Point mutations in a minibinder against a DUF7660 domain-containing protein

The starting design is a helical minibinder of 91 residues that lays its third helix across a DUF7660 domain-containing protein. Every structure and outcome here reflects how a prediction model sees the interface, and none is a lab measurement.

The target, possibly one domain of the full protein: MSNDALDPFKEVMTRESLAAMIHGLCDDFHRRGEEWENRTVEDYLGALAAWITDSPGSYRYLGEEMPPDGDWTFFARALSAAVVYE

The starting binder: SRAELRRLLEQIEATLAELVELLKDEAFTELVEALLIDESLSDEERAERAFDIYSYFRAKIRRPDSDEERAAFRRFRALLHRYMAIAEAMQ

Predicted structure:
Amino acid sequence: MSNDALDPFKEVMTRESLAAMIHGLCDDFHRRGEEWENRTVEDYLGALAAWITDSPGSYRYLGEEMPPDGDWTFFARALSAAVVYE
Amino acid sequence: SRAELRRLLEQIEATLAELVELLKDEAFTELVEALLIDESLSDEERAERAFDIYSYFRAKIRRPDSDEERAAFRRFRALLHRYMAIAEAMQ
Repeated sequence: MSNDALDPFKEVMTRESLAAMIHGLCDDFHRRGEEWENRTVEDYLGALAAWITDSPGSYRYLGEEMPPDGDWTFFARALSAAVVYE
Repeated sequence: SRAELRRLLEQIEATLAELVELLKDEAFTELVEALLIDESLSDEERAERAFDIYSYFRAKIRRPDSDEERAAFRRFRALLHRYMAIAEAMQ
């Protein structure tokens, strides 16, 4: 399906790596923005909310515990999923 | 009703089988086939697994290859949401 560099469920363990991941999303949008399902701010925010709502299913698939207070990895995953999630 | 939930689950599983043929993804295929052949699962467990498959794989497919794939995912999502709405209303 995809390699590690494109894996939306890759762990992101620090504030600094989260910022780097988000810069990577910006770069991806500049290079391949037409491949994003959610290309407007409104569509992206809607998808972000939708994936966050559905995320217990992803976590069950991964065999991971949902973080009770959120964490860097959860936030990164939501931002990556929102590129395509509907 | 339980009969309506059962019919929705059948449609959900048929759409998963359709997606197996459309996506040609080894990991997706393994998960769907494991779900479809496991006679030990309750209907509720089957629906939960179908939901888990959707929430995980729809977030990974950055570029559906065709309008047919997009349409199949949208049907799958709609069936899952209707299943969950009816199941919740019965609680």

Along helix 3, binder Glu48 and Asp52 form salt bridges with target Arg60. Binder Ser55, Tyr56 and Ala59 meet a surface that includes target Gly57, Tyr61 and Phe9, while binder Lys60 pairs with target Asp7. Arginines from helices 3 and 4 reach target Glu37 and Glu86. Each trial makes one binder mutation in the template, meaning the best design so far.

Trial 1 puts leucine in place of Ala59, which rests against target Phe9 and Ala81. The variant is predicted to bind worse and is dropped. The model cannot place it with confidence, possibly because leucine needs more room than this spot offers.

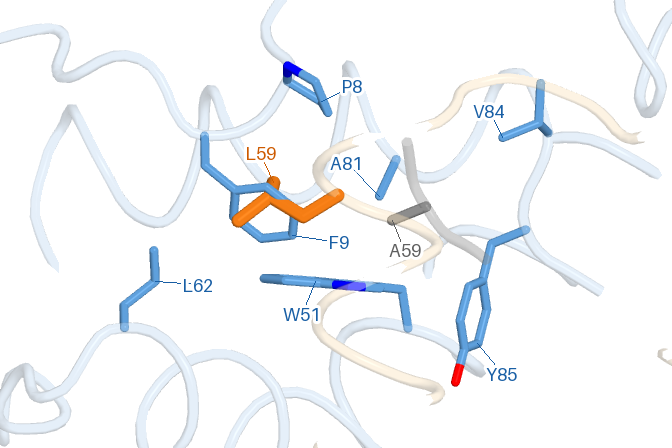
Leucine (orange) in place of binder Ala59 (gray), laid onto the template's pose, with target residues including Phe9, Trp51 and Ala81 in blue. The close-ups each come from a single predicted structure, whose polar contacts are dashed; a bond that most other predictions lack is treated as absent in the text.

Trial 2 tries leucine in place of Asp65, a loop residue with no stable target contact. The predicted gain is large, and this becomes the template. Leucine makes no lasting contact either, but its neighbours shift. Binder Arg62 now hydrogen-bonds to target Ser80, and binder Pro64 takes over from Arg63 against target Glu35, although binder Arg58 lets go of target Glu86. The benefit may come from a reshaped loop, or from less negative charge near an acidic part of the target.

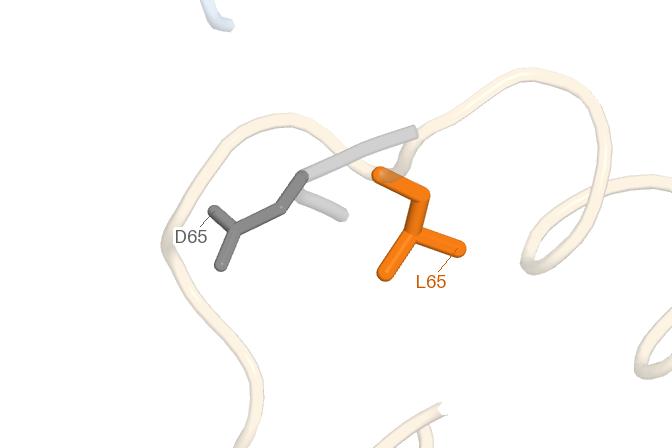
Leucine in place of binder Asp65, with no target residue near enough to draw.

Trial 3 has alanine in place of Ile37, a helix 2 residue with no steady hold on the target. By the model, this version is more likely to bind, so the mutation is carried forward. Alanine also stays off the target, but binder Ser55 gains a hydrogen bond to the backbone of target Asp54, and binder Arg58 regains its salt bridge with target Glu86. The effect looks indirect, perhaps through how the helices settle together.

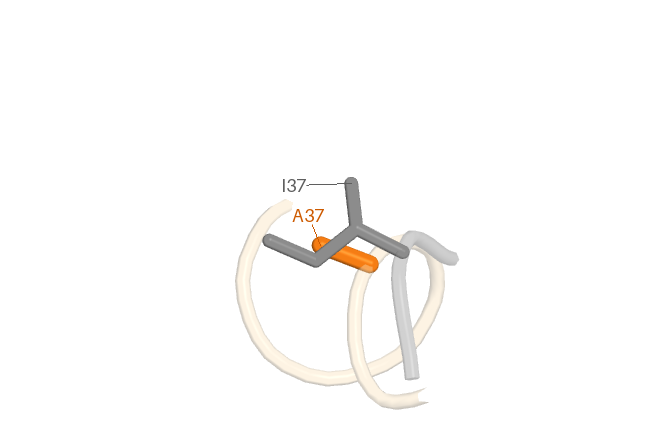
Alanine in place of binder Ile37, with no target residue within drawing range.

Trial 4 puts glutamate in place of Ile61, a loop residue that only grazes target Val84. A large predicted loss follows, and the template stays. Glutamate grazes the same valine, but binder Arg58 stops packing there and binder Ser55 loses its bond to target Asp54. A charged side chain may support the loop less well than a hydrophobic one.

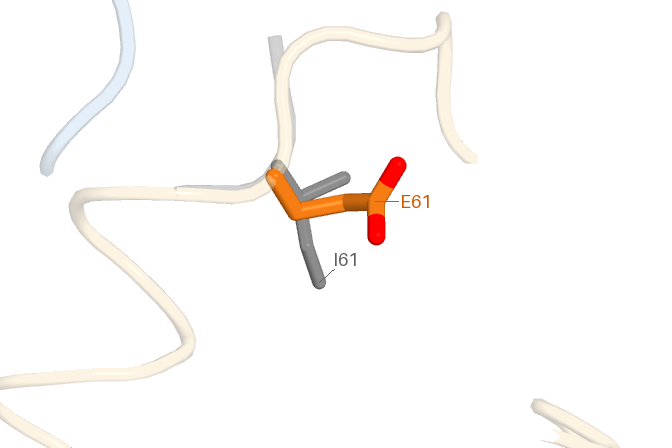
Glutamate in place of binder Ile61, with no target residue close enough to show.

Trial 5 tests leucine in place of Ile61, at the same light contact with target Val84. Predicted binding is about the same, so isoleucine is kept. Leucine also just brushes the valine. Binder Arg62 trades target Ser80 for a salt bridge with target Asp28 and packing against target Val83, while binder Phe57 leaves target Tyr61. A similar hydrophobic side chain seems able to do isoleucine's job.

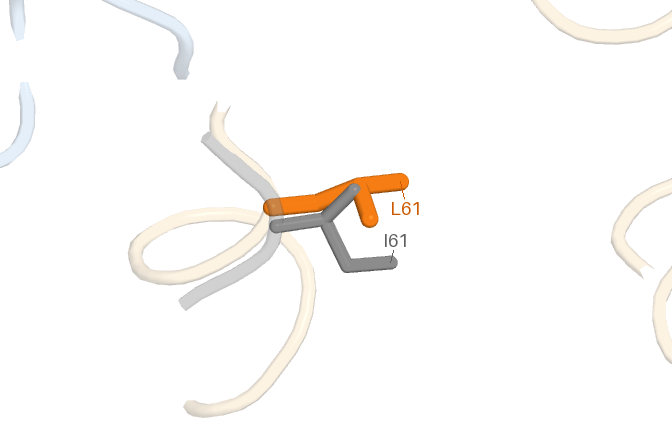
Leucine in place of binder Ile61, with the target too distant to draw.

Trial 6 places tyrosine in place of Arg74, a helix 4 residue salt-bridged to target Glu86. It is predicted to bind worse and is set aside. Tyrosine hardly reaches the glutamate, and the bond from binder Ser55 to target Asp54 disappears. The missing charge pair is the likely cost.

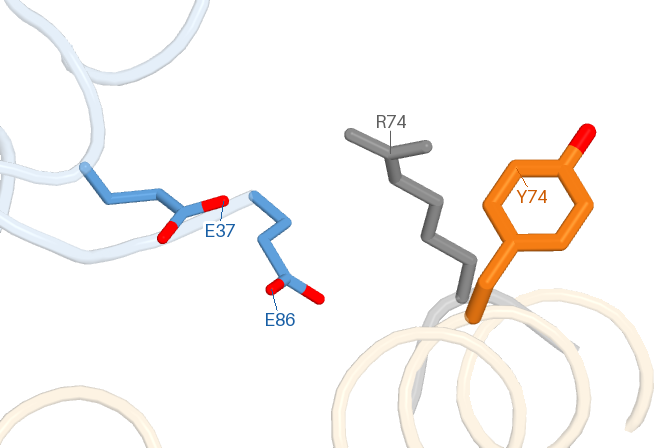
Tyrosine in place of binder Arg74, beside target Glu37 and Glu86.

Trial 7 uses leucine in place of Tyr56, whose ring lies against target Phe9, Tyr61 and Leu62. The model finds binding far less likely, and tyrosine stays. No reliable pose emerges, so there are no new contacts to read. Leucine is hydrophobic too, but presumably cannot cover this partly aromatic patch as a broad ring does.

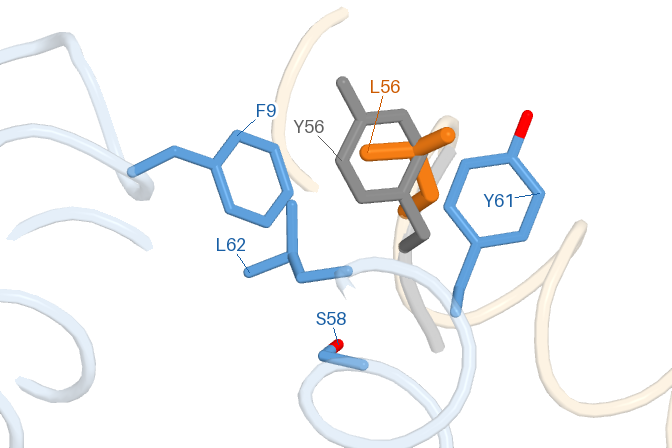
Leucine in place of binder Tyr56, among target Phe9, Ser58, Tyr61 and Leu62.

Trial 8 puts leucine in place of Arg62, which reaches from the loop to lean on target Val84 and hydrogen-bond to the side chain and backbone of target Ser80. This is predicted to bind far worse and is not kept. Leucine only skims target Arg32, Glu35 and Val84, and binder Ser55 loses its bond to target Asp54. With no side-chain hydrogen bond donor here, the loop probably loses an anchor.

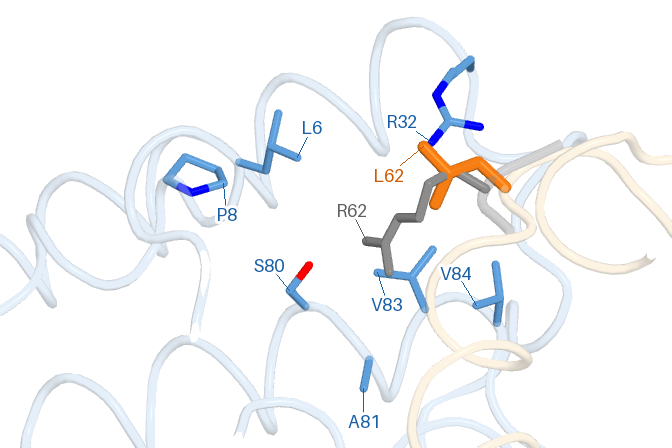
Leucine in place of binder Arg62, with target residues including Arg32, Ser80 and Val84.

Trial 9 tries tryptophan in place of Arg74, the helix 4 partner of target Glu86. The result is a predicted loss, leaving the template as it is. Tryptophan makes only marginal contact with the glutamate. Binder Arg77 shifts from target Asp54 to target Glu86, and binder Ser55 and His81 lose their hydrogen bonds to that aspartate. As with tyrosine, a neutral ring appears a poor substitute for a positive charge.

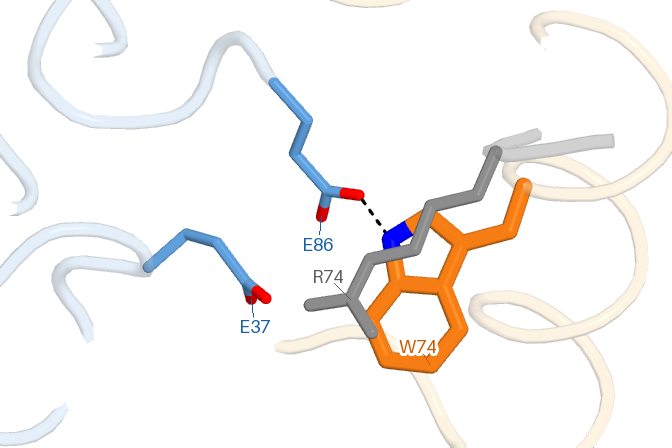
Tryptophan in place of binder Arg74, near target Glu37 and Glu86.

Trial 10 has histidine in place of Arg58 on helix 3. The arginine lies along target Val84 and Tyr85, hydrogen-bonds to that valine's backbone and forms a salt bridge with target Glu86. The predicted loss is large, so arginine remains. Histidine still meets target Tyr85 and Glu86 and bonds to the latter's backbone, but the salt bridge and valine contacts go. Binder Phe57 also leaves target Tyr61, and binder Ser55 drops its bond to target Asp54. Being shorter and mostly neutral, histidine probably cannot span the target's C-terminal end as well.

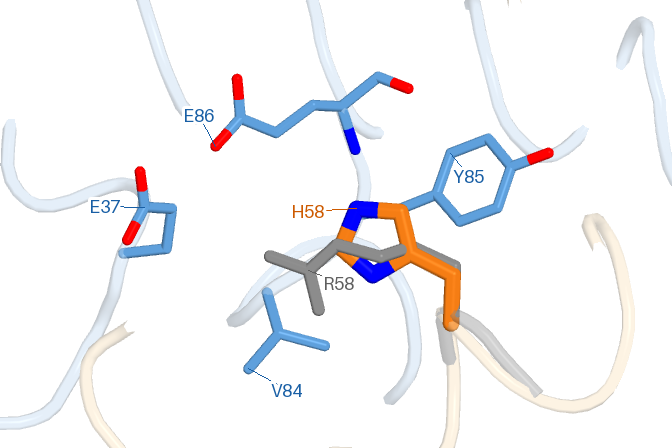
Histidine in place of binder Arg58, with target Glu37, Val84, Tyr85 and Glu86.

Trial 11 puts tyrosine in place of Ala59, which in this template touches target Pro8, Phe9 and Ala81. By the model, the variant is much less likely to bind, and it is discarded. Its placement on the target is uncertain, as it was with leucine, which suggests a space too tight for large side chains.

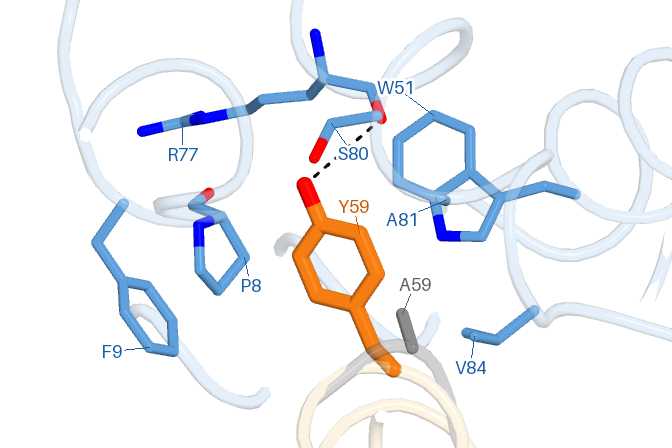
Tyrosine in place of binder Ala59, with target residues including Pro8, Phe9, Trp51 and Ala81.

Trial 12 tests serine in place of Ile61, the loop residue that brushes target Val84. It is predicted to bind much worse, and the template holds. Serine keeps the faint contact, while binder Arg58 no longer packs against the valine. Direct contacts do little to explain why leucine is tolerated here when serine and glutamate are not. Hydrophobic bulk may be needed for the binder's own structure.

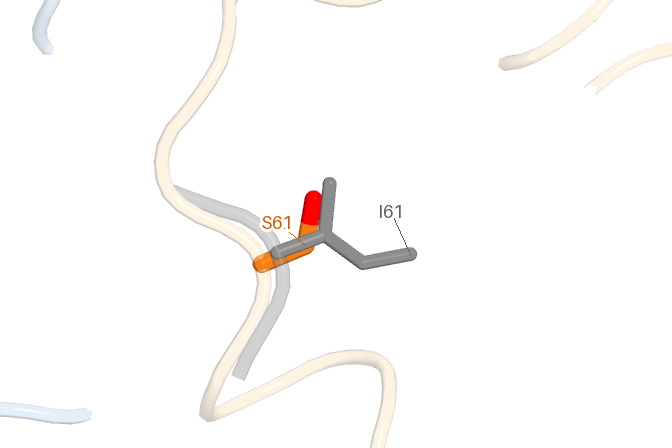
Serine in place of binder Ile61, with no target residue near enough to appear.

Trial 13 uses isoleucine in place of Ser55, which sits against target Asp54 and Gly57 and hydrogen-bonds to target Ser58 and the aspartate's backbone. This brings a large predicted loss, so serine stays. The model settles on no trustworthy pose. A branched side chain without a hydroxyl would likely both crowd the target helix and forfeit hydrogen bonds.

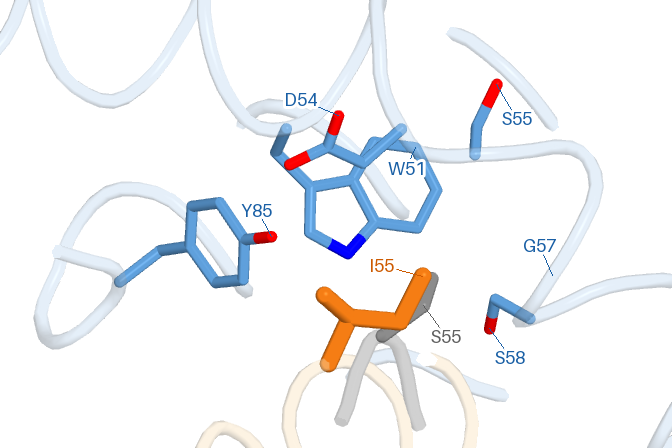
Isoleucine in place of binder Ser55, facing target residues including Asp54, Gly57 and Ser58.

Trial 14 tries histidine in place of Arg62, the loop's link to target Ser80 and Val84. The model rates it far less likely to bind, and it is dropped. Histidine turns to target Leu6, packing there and bonding to its backbone, while binder Arg58 loses its salt bridge with target Glu86. Together with the leucine result, this suggests that arginine's long, polar reach is what counts.

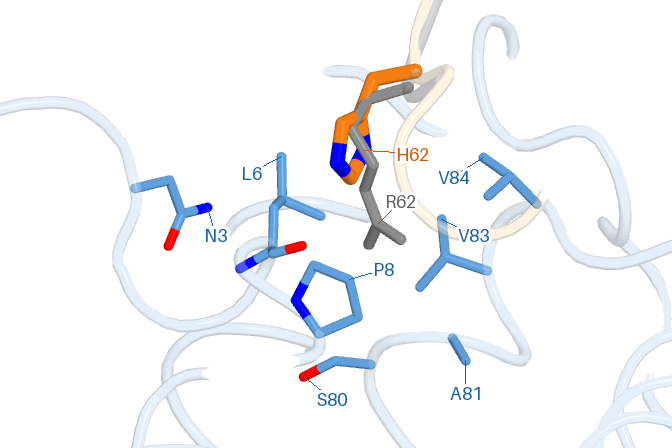
Histidine in place of binder Arg62, with target residues including Leu6, Ser80 and Val84.

Trial 15 puts alanine in place of Leu31, which meets target Tyr61 from helix 2. It is predicted to bind far better and becomes the template. Alanine still touches that tyrosine. Binder Tyr56 gains a hydrogen bond from its backbone to target Ser58, binder Arg62 adds packing against target Pro8, and binder Arg77 swaps its salt bridge with target Asp54 for contact with target Glu86. Binder Ser55 and Arg58 give up some packing. The smaller side chain may let helix 3 seat more comfortably, though these mixed changes do not fully explain so large a gain.

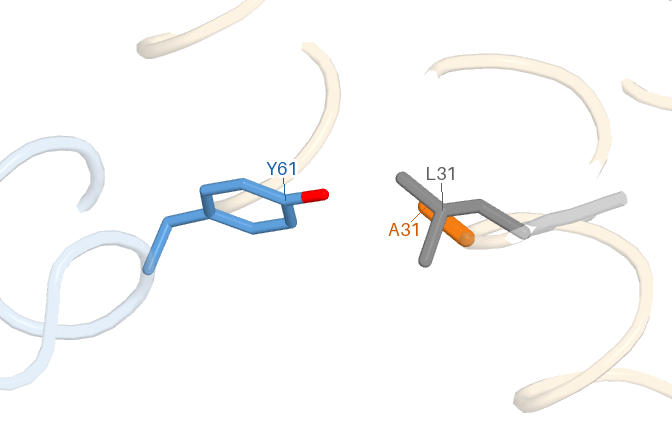
Alanine in place of binder Leu31, next to target Tyr61.

Trial 16 has serine in place of Ala59, which lies against target Phe9 and Ala81. A predicted loss results, and alanine is retained. Serine keeps the contact with target Ala81 but loses Phe9. Small size alone seems insufficient, as a hydroxyl probably suits this nonpolar spot poorly.

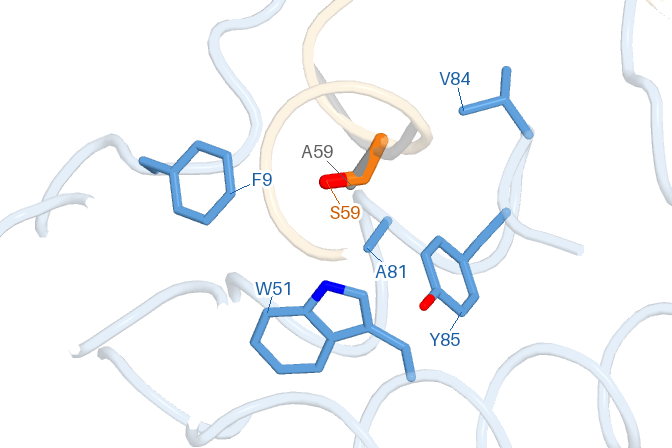
Serine in place of binder Ala59, with target residues including Phe9, Trp51 and Ala81.

The best design in the series is the one from trial 15, with alanine in place of Leu31, alanine in place of Ile37 and leucine in place of Asp65. It is predicted to bind far better than the start, and the model is confident of its interface.

Its sequence: SRAELRRLLEQIEATLAELVELLKDEAFTEAVEALLADESLSDEERAERAFDIYSYFRAKIRRPLSDEERAAFRRFRALLHRYMAIAEAMQ

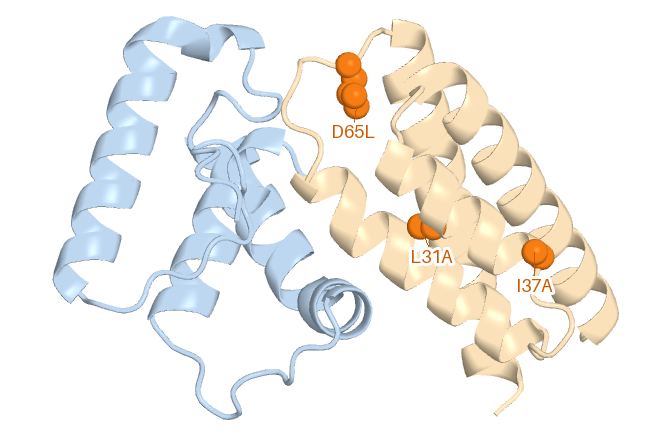
The whole final complex, with the target in pale blue, the binder in pale orange and the side chains that differ from the start as orange spheres.

Against this target, the predictions favor a closely fitting helix 3. That means a small hydrogen-bonding serine at binder position 55, an aromatic ring at 56 for target Phe9, Tyr61 and Leu62, and a small nonpolar alanine at 59. They also favor arginine at binder positions 58, 62 and 74, to reach target Ser80, the Val84 backbone and the acidic Glu37 and Glu86. Binder Glu48, Asp52 and Lys60 supply further charge pairs, though no trial tests them.

Around that core, the model prefers alanine to the larger originals at binder positions 31 and 37, leucine to aspartate at 65, and isoleucine or leucine at 61, even though most of these scarcely meet the target. The changes it disfavors are bulk at 55 or 59, polar side chains at 59 or 61, loss of the ring at 56, and neutral replacements for the arginines at 58, 62 and 74.